Client: Which surface of the target, a PqqD family protein from an Alphaproteobacteria bacterium, does this nanobody cover?

Consultant: Mainly one face of a helix, acidic at one end and rich in alanine further along, plus a neighbouring stretch near the C-terminus. All structures and outcomes here are a model's predictions, not laboratory measurements.

Client: The target sequence is: MKPETRYKLDTKALTFEKFDDELIVINLARGTYSSLTGGAPAIFDLLAEARSATDIARLFGFDPDKSLERVSEIAAFLHLLVDNGFVGCVADGPSSPPPPNPFAWSEPAIEVFHDLSDLMKLDPIHEVDAEAGWPTKPQ

The starting nanobody is: QVQLQESGGGLVQPGGSLRLSCAASGSPISSYLVGWYRQAPGKQREPVAISVIYDEAFYAEPVKGRFTISRDNAQNKVYLQMNSLKPEDTAVYYCWLKRILSSDESWGQGTQVTVSS

A model of the two together, with the target as the first chain:
Amino acid sequence: MKPETRYKLDTKALTFEKFDDELIVINLARGTYSSLTGGAPAIFDLLAEARSATDIARLFGFDPDKSLERVSEIAAFLHLLVDNGFVGCVADGPSSPPPPNPFAWSEPAIEVFHDLSDLMKLDPIHEVDAEAGWPTKPQ
Amino acid sequence: QVQLQESGGGLVQPGGSLRLSCAASGSPISSYLVGWYRQAPGKQREPVAISVIYDEAFYAEPVKGRFTISRDNAQNKVYLQMNSLKPEDTAVYYCWLKRILSSDESWGQGTQVTVSS
């Protein structure tokens, strides 16, 4: 078995805003925006530091050796985050301290919208900056 | 709905090998967690191996190093290579799929593996 892969947010191209139970992430490099719900915002927050799927499972209070389904679900979500440009793989390093309270597990959900990508293809004179976040003029 | 059919079970001596197959129909498995569970007589069903997207997989401690899960997304099949089999591996083995980011899951009917001299 290969060493545990660790993942960390790649925030250089990301802008995000939290709303109660939802996290909206704009990925300027990919031209997408995404809605993260359920357990996804908590996992996103944990990835401010490099963590593996087993690290995250422990932080939700699961024993990775007895909770294969939960570790596997977390790993699958992390792969989706890599595929969508939110996180990168990093070398091994020390685990960051856990948060003060255990997280309650909820199944993570993500919906990716490509509307931003369509707008950027049609109107190159509308530059998107990190503070503005969105193009406003469809073609 | 995904339908699952296992095959490849049987009687084998300790130290032997078996390869289980699971054929999926109704949906591509590429968007699923795929895995194998087992249930020995009088025990609860337990996970054995789960394949995540690409080449990542997780194994129950008693089978690490002896069992290998694999998937073939093009043929819509899941496999479990079982080496160095022990009597305690005797169980009904179930193919299992769960849609990523969903509570939807599907189970096969099971295939018996018996390890006995």
């Amino acid at each position: 078995m290969k060493p545990e892969t660790r993942y960390k947010l790649d925030t250089k191209a990301l802008t995000f805003e939290k709303f109660d139970d939802e996290l909206i992430v704009i990925n300027l490099a990919r031209g997408t925006y995404s809605s993260l719900t359920g357990g996804a915002p908590a996992i996103f927050d944990l990835l401010a530091e490099a963590r593996s799927a087993t690290d995250i499972a422990r932080l939700f209070g699961f024993d990775p050796d007895k909770s294969l389904e939960r570790v596997s679900e977390i790993a699958a979500f992390l792969h989706l985050l890599v595929d969508n440009g939110f996180v990168g793989c990093v070398a091994d390093g020390p685990s960051s301290p856990p948060p003060p309270n255990p997280f309650a597990w909820s199944e993570p959900a993500i919906e990716v919208f490509h509307d931003l990508s369509d707008l950027m293809k049609l109107d190159p004179i509308h530059e998107v900056d990190a503070e503005a976040g969105w193009p406003t003029k469809p073609q | 709905q995904v339908q699952l059919q296992e095959s490849g079970g049987g009687l084998v001596q300790p130290g032997g090998s078996l390869r289980l197959s699971c054929a999926a129909s109704g949906s591509p498995i590429s968007s699923y967690l795929v895995g194998w569970y087992r249930q020995a007589p009088g025990k609860q069903r337990e996970p054995v191996a789960i394949s995540v997207i690409y080449d990542e997989a997780f194994y129950a401690e008693p089978v690490k190093g002896r069992f290998t899960i694999s998937r073939d997304n093009a043929q819509n099949k899941v496999y479990l290579q079982m080496n160095s089999l022990k009597p305690e591996d005797t169980a009904v083995y179930y193919c299992w799929l769960k849609r990523i980011l969903s509570s939807d899951e599907s189970w096969g009917q099971g295939t018996q593996v018996t390890v006995s001299s």

Numbering runs sequentially along each chain, with no antibody scheme. Changes are always to the binder, and each trial is compared with the template, the best design so far. What do E56Q and S103E do?

Consultant: Predicted binding is weaker. In CDR2, Q56 keeps the hydrogen bond to target H79 but gives up the charge. In CDR3, S103 has no steady contact, whereas E103 sits near target E107, and the like charges may repel.

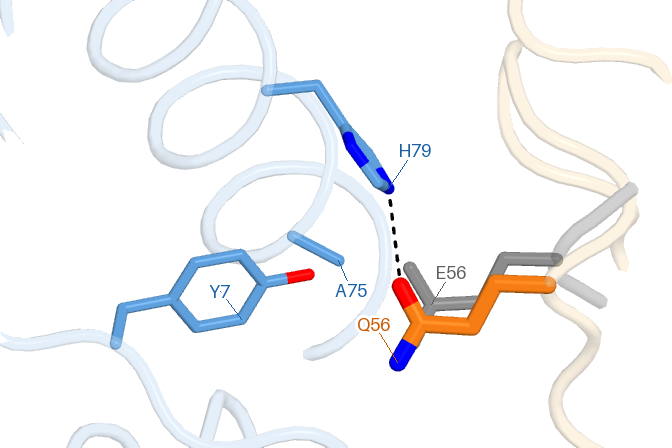
E56Q near target Y7, A75 and H79, with the old side chain gray, the new one orange and target residues blue. In every panel, a dashed line is a polar contact in that particular model; the text counts only contacts that most of the models share.

Client: What about R99K and L101N, both in CDR3?

Consultant: The pair is superior by the score and becomes the template. Neither residue at 99 contacts the target steadily. L101 lies against target F77, L80, P108 and A109; N101 touches L80 and I110 and hydrogen-bonds to the I110 backbone. That polar anchor may outweigh the lost packing.

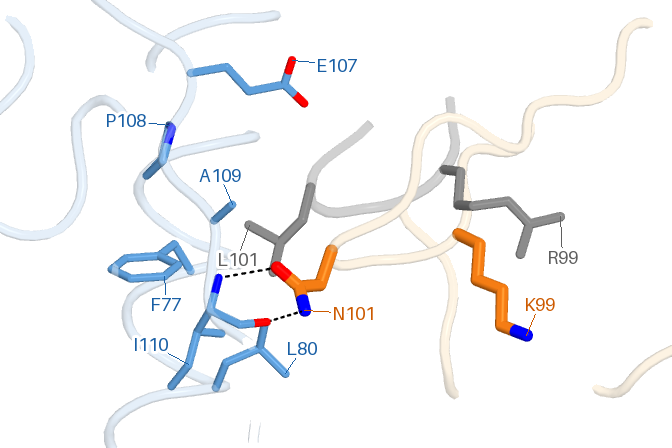
L101N and R99K with target F77, L80 and E107 to I110.

Client: And L33R, E56V and I100F?

Consultant: Predicted binding is far weaker, with no reliable placement of the binder. In the template, CDR1's L33 rests on target S72, E73 and A76, E56 bonds to H79, and I100 covers A76 and L80. Larger side chains may crowd the helix, and valine cannot make that bond.

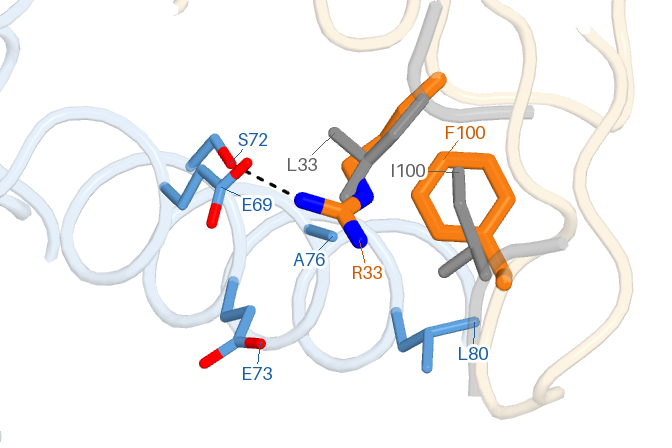
L33R and I100F near target E69, S72, E73, A76 and L80.

Client: How do F58Y and Y59M fare in CDR2?

Consultant: They give stronger predicted binding and are carried forward. Y58 keeps the ring against target P3, V71, S72 and A75, though it leaves L68. Position 59 only grazes target L68 either way. Binder K98 gains a salt bridge to target E69, which may contribute.

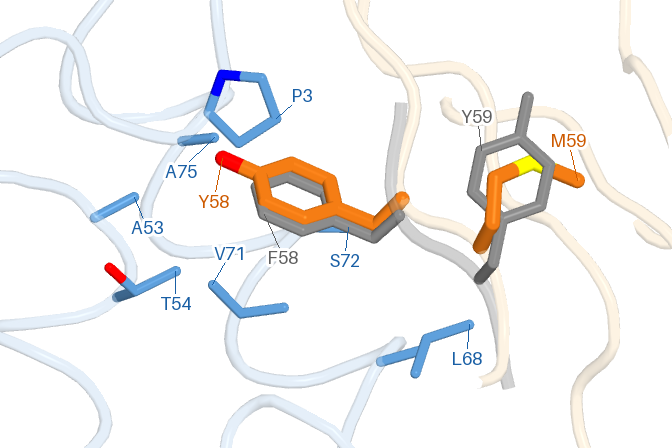
F58Y and Y59M with target P3, L68, V71, S72 and A75.

Client: Suppose we make E56Y and S102Y.

Consultant: That is far inferior by the score, and the model cannot settle on a complex. E56 touches target M1 and bonds to H79, while S102 just brushes target E107. Either bulky ring might be hard to accommodate.

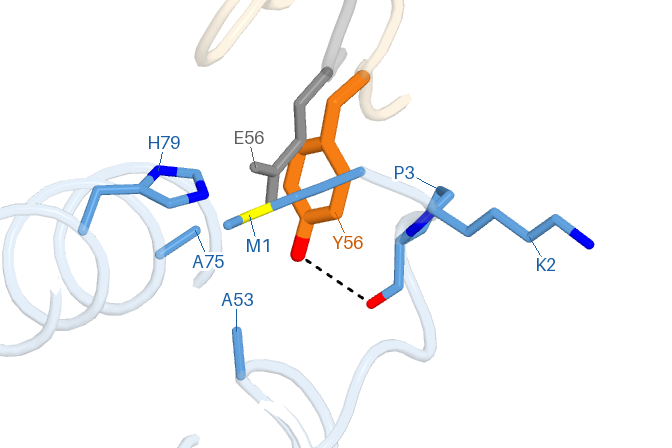
E56Y near target M1, K2, P3, A75 and H79.

Client: What comes of E56D, M59Q and S102G?

Consultant: Predicted binding is essentially unchanged, so the template stays. D56 retains the bond to target H79, suggesting that a shorter acid can serve. Positions 59 and 102 remain peripheral. Binder Y58 gains contact with target L68, while binder K64 loses its salt bridge to D65.

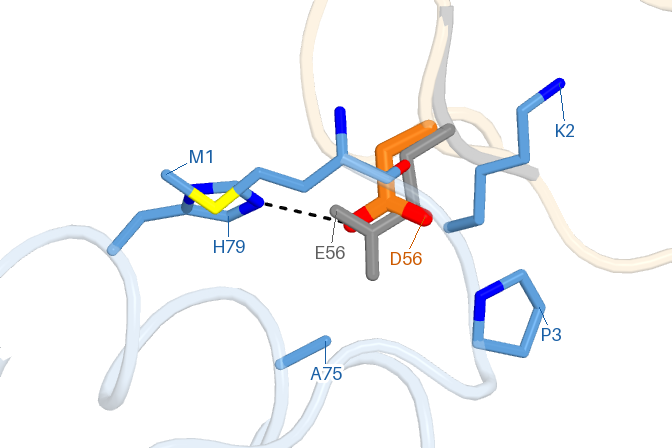
E56D near target M1, K2, P3, A75 and H79.

Client: And D55E with E56M?

Consultant: Much weaker predicted binding, without a dependable pose. The template's D55 hydrogen-bonds to the backbone of target M1, and E56 to H79. Lengthening one acid and replacing the other with a nonpolar chain could disrupt both bonds.

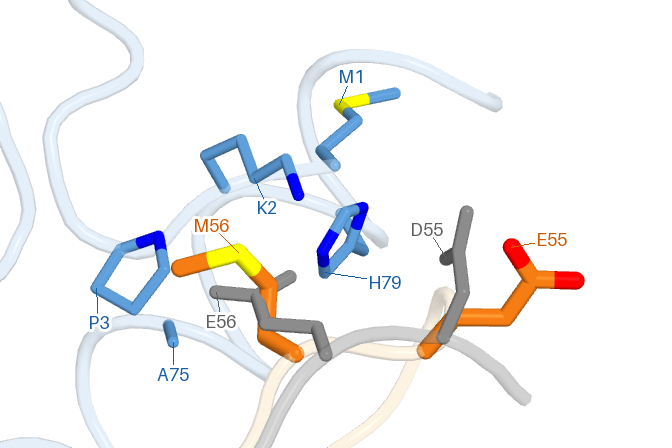
E56M and D55E, laid onto the earlier pose, near target M1, K2, P3, A75 and H79.

Client: What about E56Y together with Y58M?

Consultant: By the score it is far inferior, and the binding position becomes uncertain. The acid that bonds to target H79 goes, as does the ring covering P3, V71, S72 and A75. Flexible methionine may be a poor substitute for that flat surface.

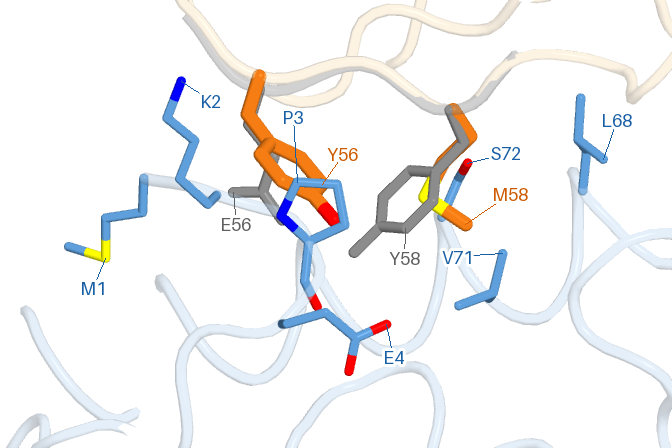
Y58M and E56Y, laid onto the earlier pose, near target M1 to E4, L68, V71 and S72.

Client: How about V52T, Y58K and N101Y?

Consultant: Predicted binding is much weaker, with no trustworthy arrangement. V52 in CDR2 normally sits on target S72, A75 and A76. Threonine adds polarity there, lysine replaces the neighbouring ring with a charge, and tyrosine removes the amide that bonds to target I110. Any of these could matter.

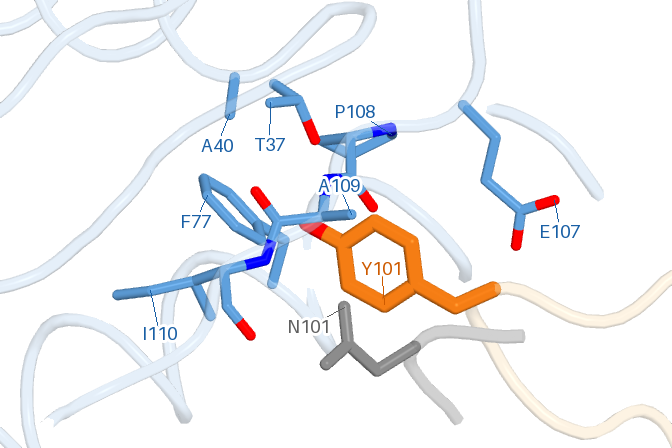
N101Y, laid onto the earlier pose, near target F77 and E107 to I110.

Client: What do V52I, W96H and S103N do?

Consultant: They are inferior by the score. The larger I52 trades target A76 for H79, while binder L33 loses S72 and D55 loses its bond to M1, perhaps reflecting a shifted fit. In CDR3, W96 leans on target E69, but H96 makes no steady contact, and N103 loses serine's faint touch on E107.

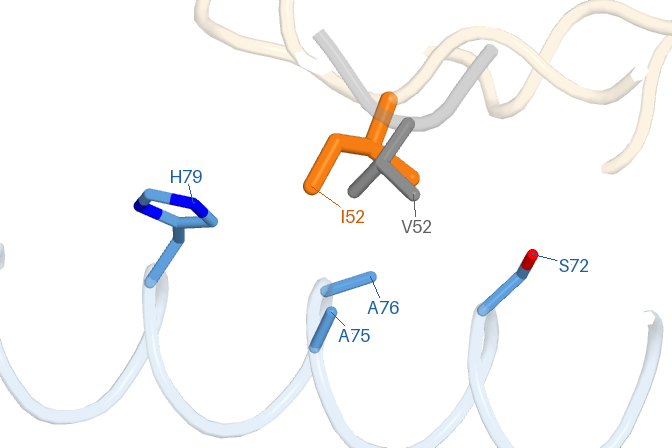
V52I with target S72, A75, A76 and H79.

Client: And M59Q, W96K and S102G?

Consultant: Predicted binding is stronger, making this the template. K96 replaces tryptophan's packing on target E69 with a salt bridge, and binder Y37 gains packing there, although K98 loses its bridges to E69 and E73, and D55 its bond to M1. Q59 and G102 remain marginal and made no net difference alongside E56D, so K96 is the likeliest contributor, though it is not isolated.

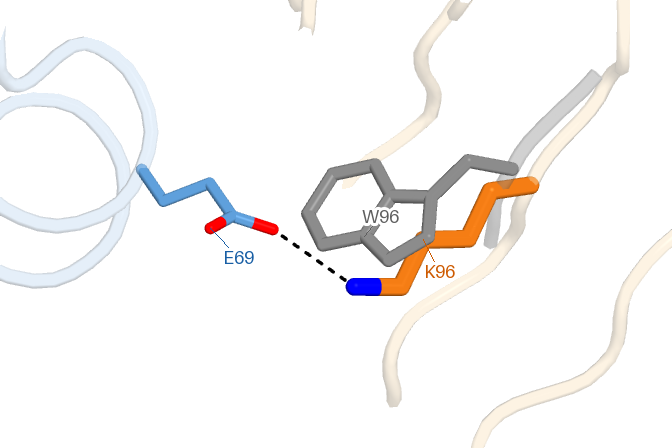
W96K beside target E69.

Client: What happens with E56L and Y58F?

Consultant: The result is inferior by the score. L56 settles against target K2 and P3, giving up the H79 bond. F58 touches the same residues as tyrosine, so the missing bond is the more visible explanation.

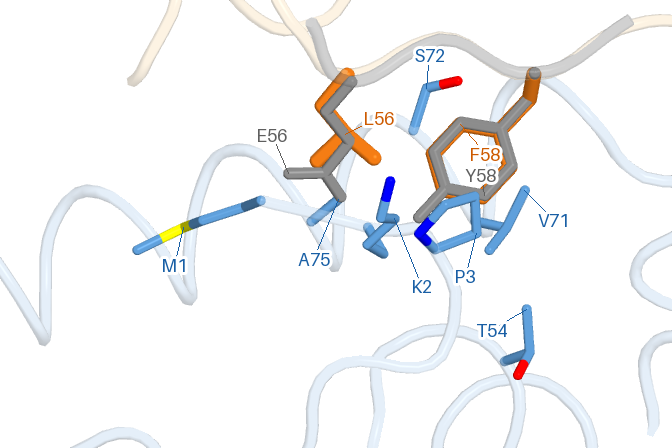
Y58F and E56L near target M1, K2, P3, V71, S72 and A75.

Client: And V52D, I100F and N101F?

Consultant: Far weaker predicted binding. D52 hardly reaches target A76 and leaves S72 and A75, plausibly because a charge suits that largely nonpolar patch badly. F100 loses target L80. F101 spreads over F77, L80 and P108 to I110 but lacks the backbone bond. Binder K98 also ends up near the like-charged target R70.

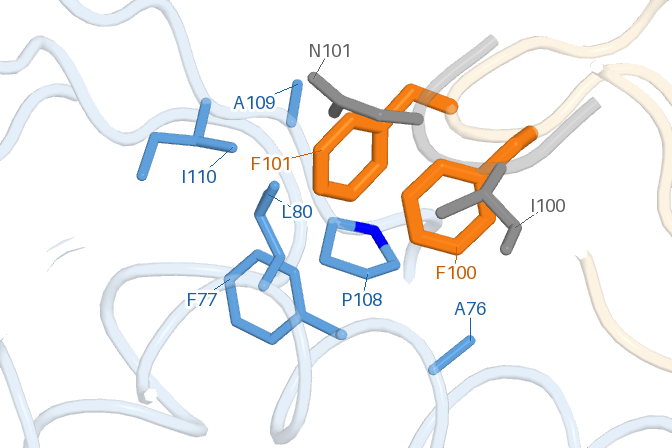
N101F and I100F with target A76, F77, L80 and P108 to I110.

Client: How do I53M, D55E and I100T compare?

Consultant: They leave the design inferior by the score. M53 rests on target H79 as isoleucine does, and position 55 stays marginal near M1. The smaller, more polar T100 keeps target A76 but loses L80, which may cost hydrophobic contact. Binder K64 also loses its bridge to target D65, while K98 regains E73.

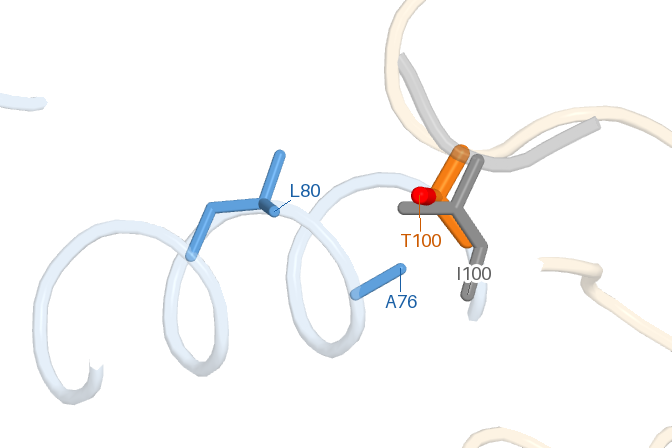
I100T with target A76 and L80.

Client: What about I50D and D55N?

Consultant: Predicted binding is far weaker, and no convincing complex emerges. I50 in CDR2 lies against target L68, E69 and S72, whereas D55 only skims M1 and K2. An acid pressed between a leucine and a glutamate is the more likely problem.

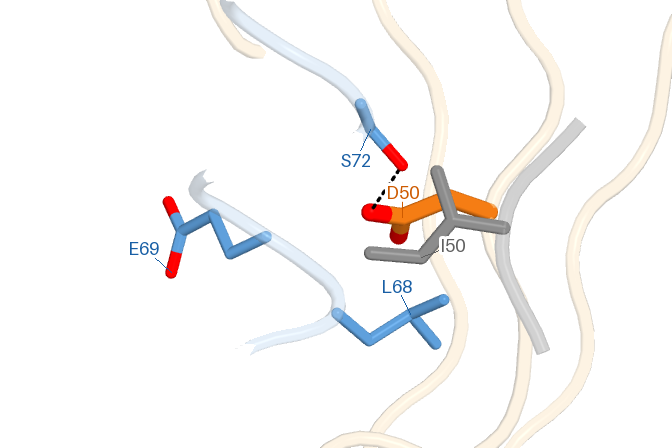
I50D near target L68, E69 and S72.

Client: And Y58F with N101L?

Consultant: This pair is far inferior by the score. F58 stays on the helix but exchanges target P3 for L68. L101 keeps only target L80, losing both the packing and the backbone bond at I110, which again suggests that the asparagine matters.

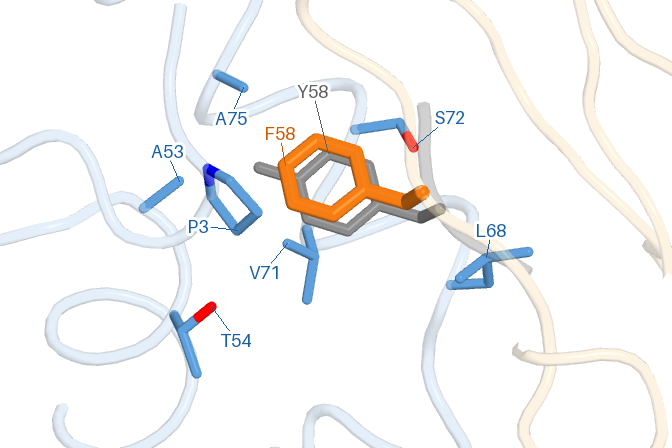
Y58F with target P3, L68, V71, S72 and A75.

Client: What if I53T accompanies Y58F and N101L?

Consultant: Predicted binding is weaker than the template's. T53 loses target H79, F58 loses P3, and L101 loses I110. Binder E56 gains a bond to target Y7, while K98 loses its bridge to E107. The contacts do not clearly explain why the drop is smaller than without I53T.

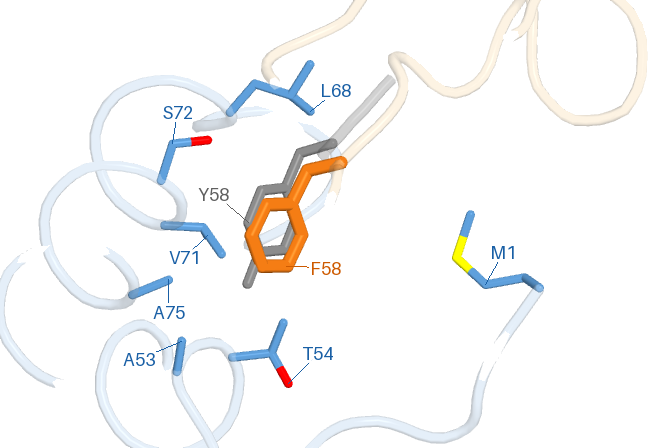
Y58F near target M1, L68, V71, S72 and A75.

Client: Which design is best overall?

Consultant: The one carrying F58Y, Y59Q, W96K, R99K, L101N and S102G. It is far superior to the start by the score, and its predicted interface is confident.

Its sequence is: QVQLQESGGGLVQPGGSLRLSCAASGSPISSYLVGWYRQAPGKQREPVAISVIYDEAYQAEPVKGRFTISRDNAQNKVYLQMNSLKPEDTAVYYCKLKKINGSDESWGQGTQVTVSS

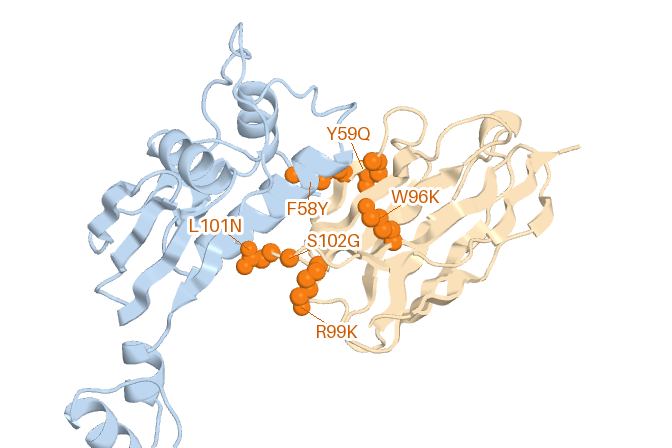
The final complex, target pale blue and binder pale orange, with side chains that differ from the start as orange spheres.

Client: So what does this target want from a binder?

Consultant: The predictions favor compact hydrophobic side chains at binder L33, I50, V52 and I100, covering the target helix from L68 to L80, with tyrosine at 58 over P3, V71, S72 and A75. Around that core they favor an acid at 56 for target H79, asparagine at 101 for the I110 backbone, and lysines at 64, 96 and 98 for target D65, E69 and E107. Positions 59 and 102 contribute little direct contact.

They disfavor acids at 50 and 52, nonpolar or aromatic residues at 56 and 101, extra bulk at 33 and 100, losing the ring at 58, and an acid near target E107. Since every trial combines changes, each of these preferences is an inference.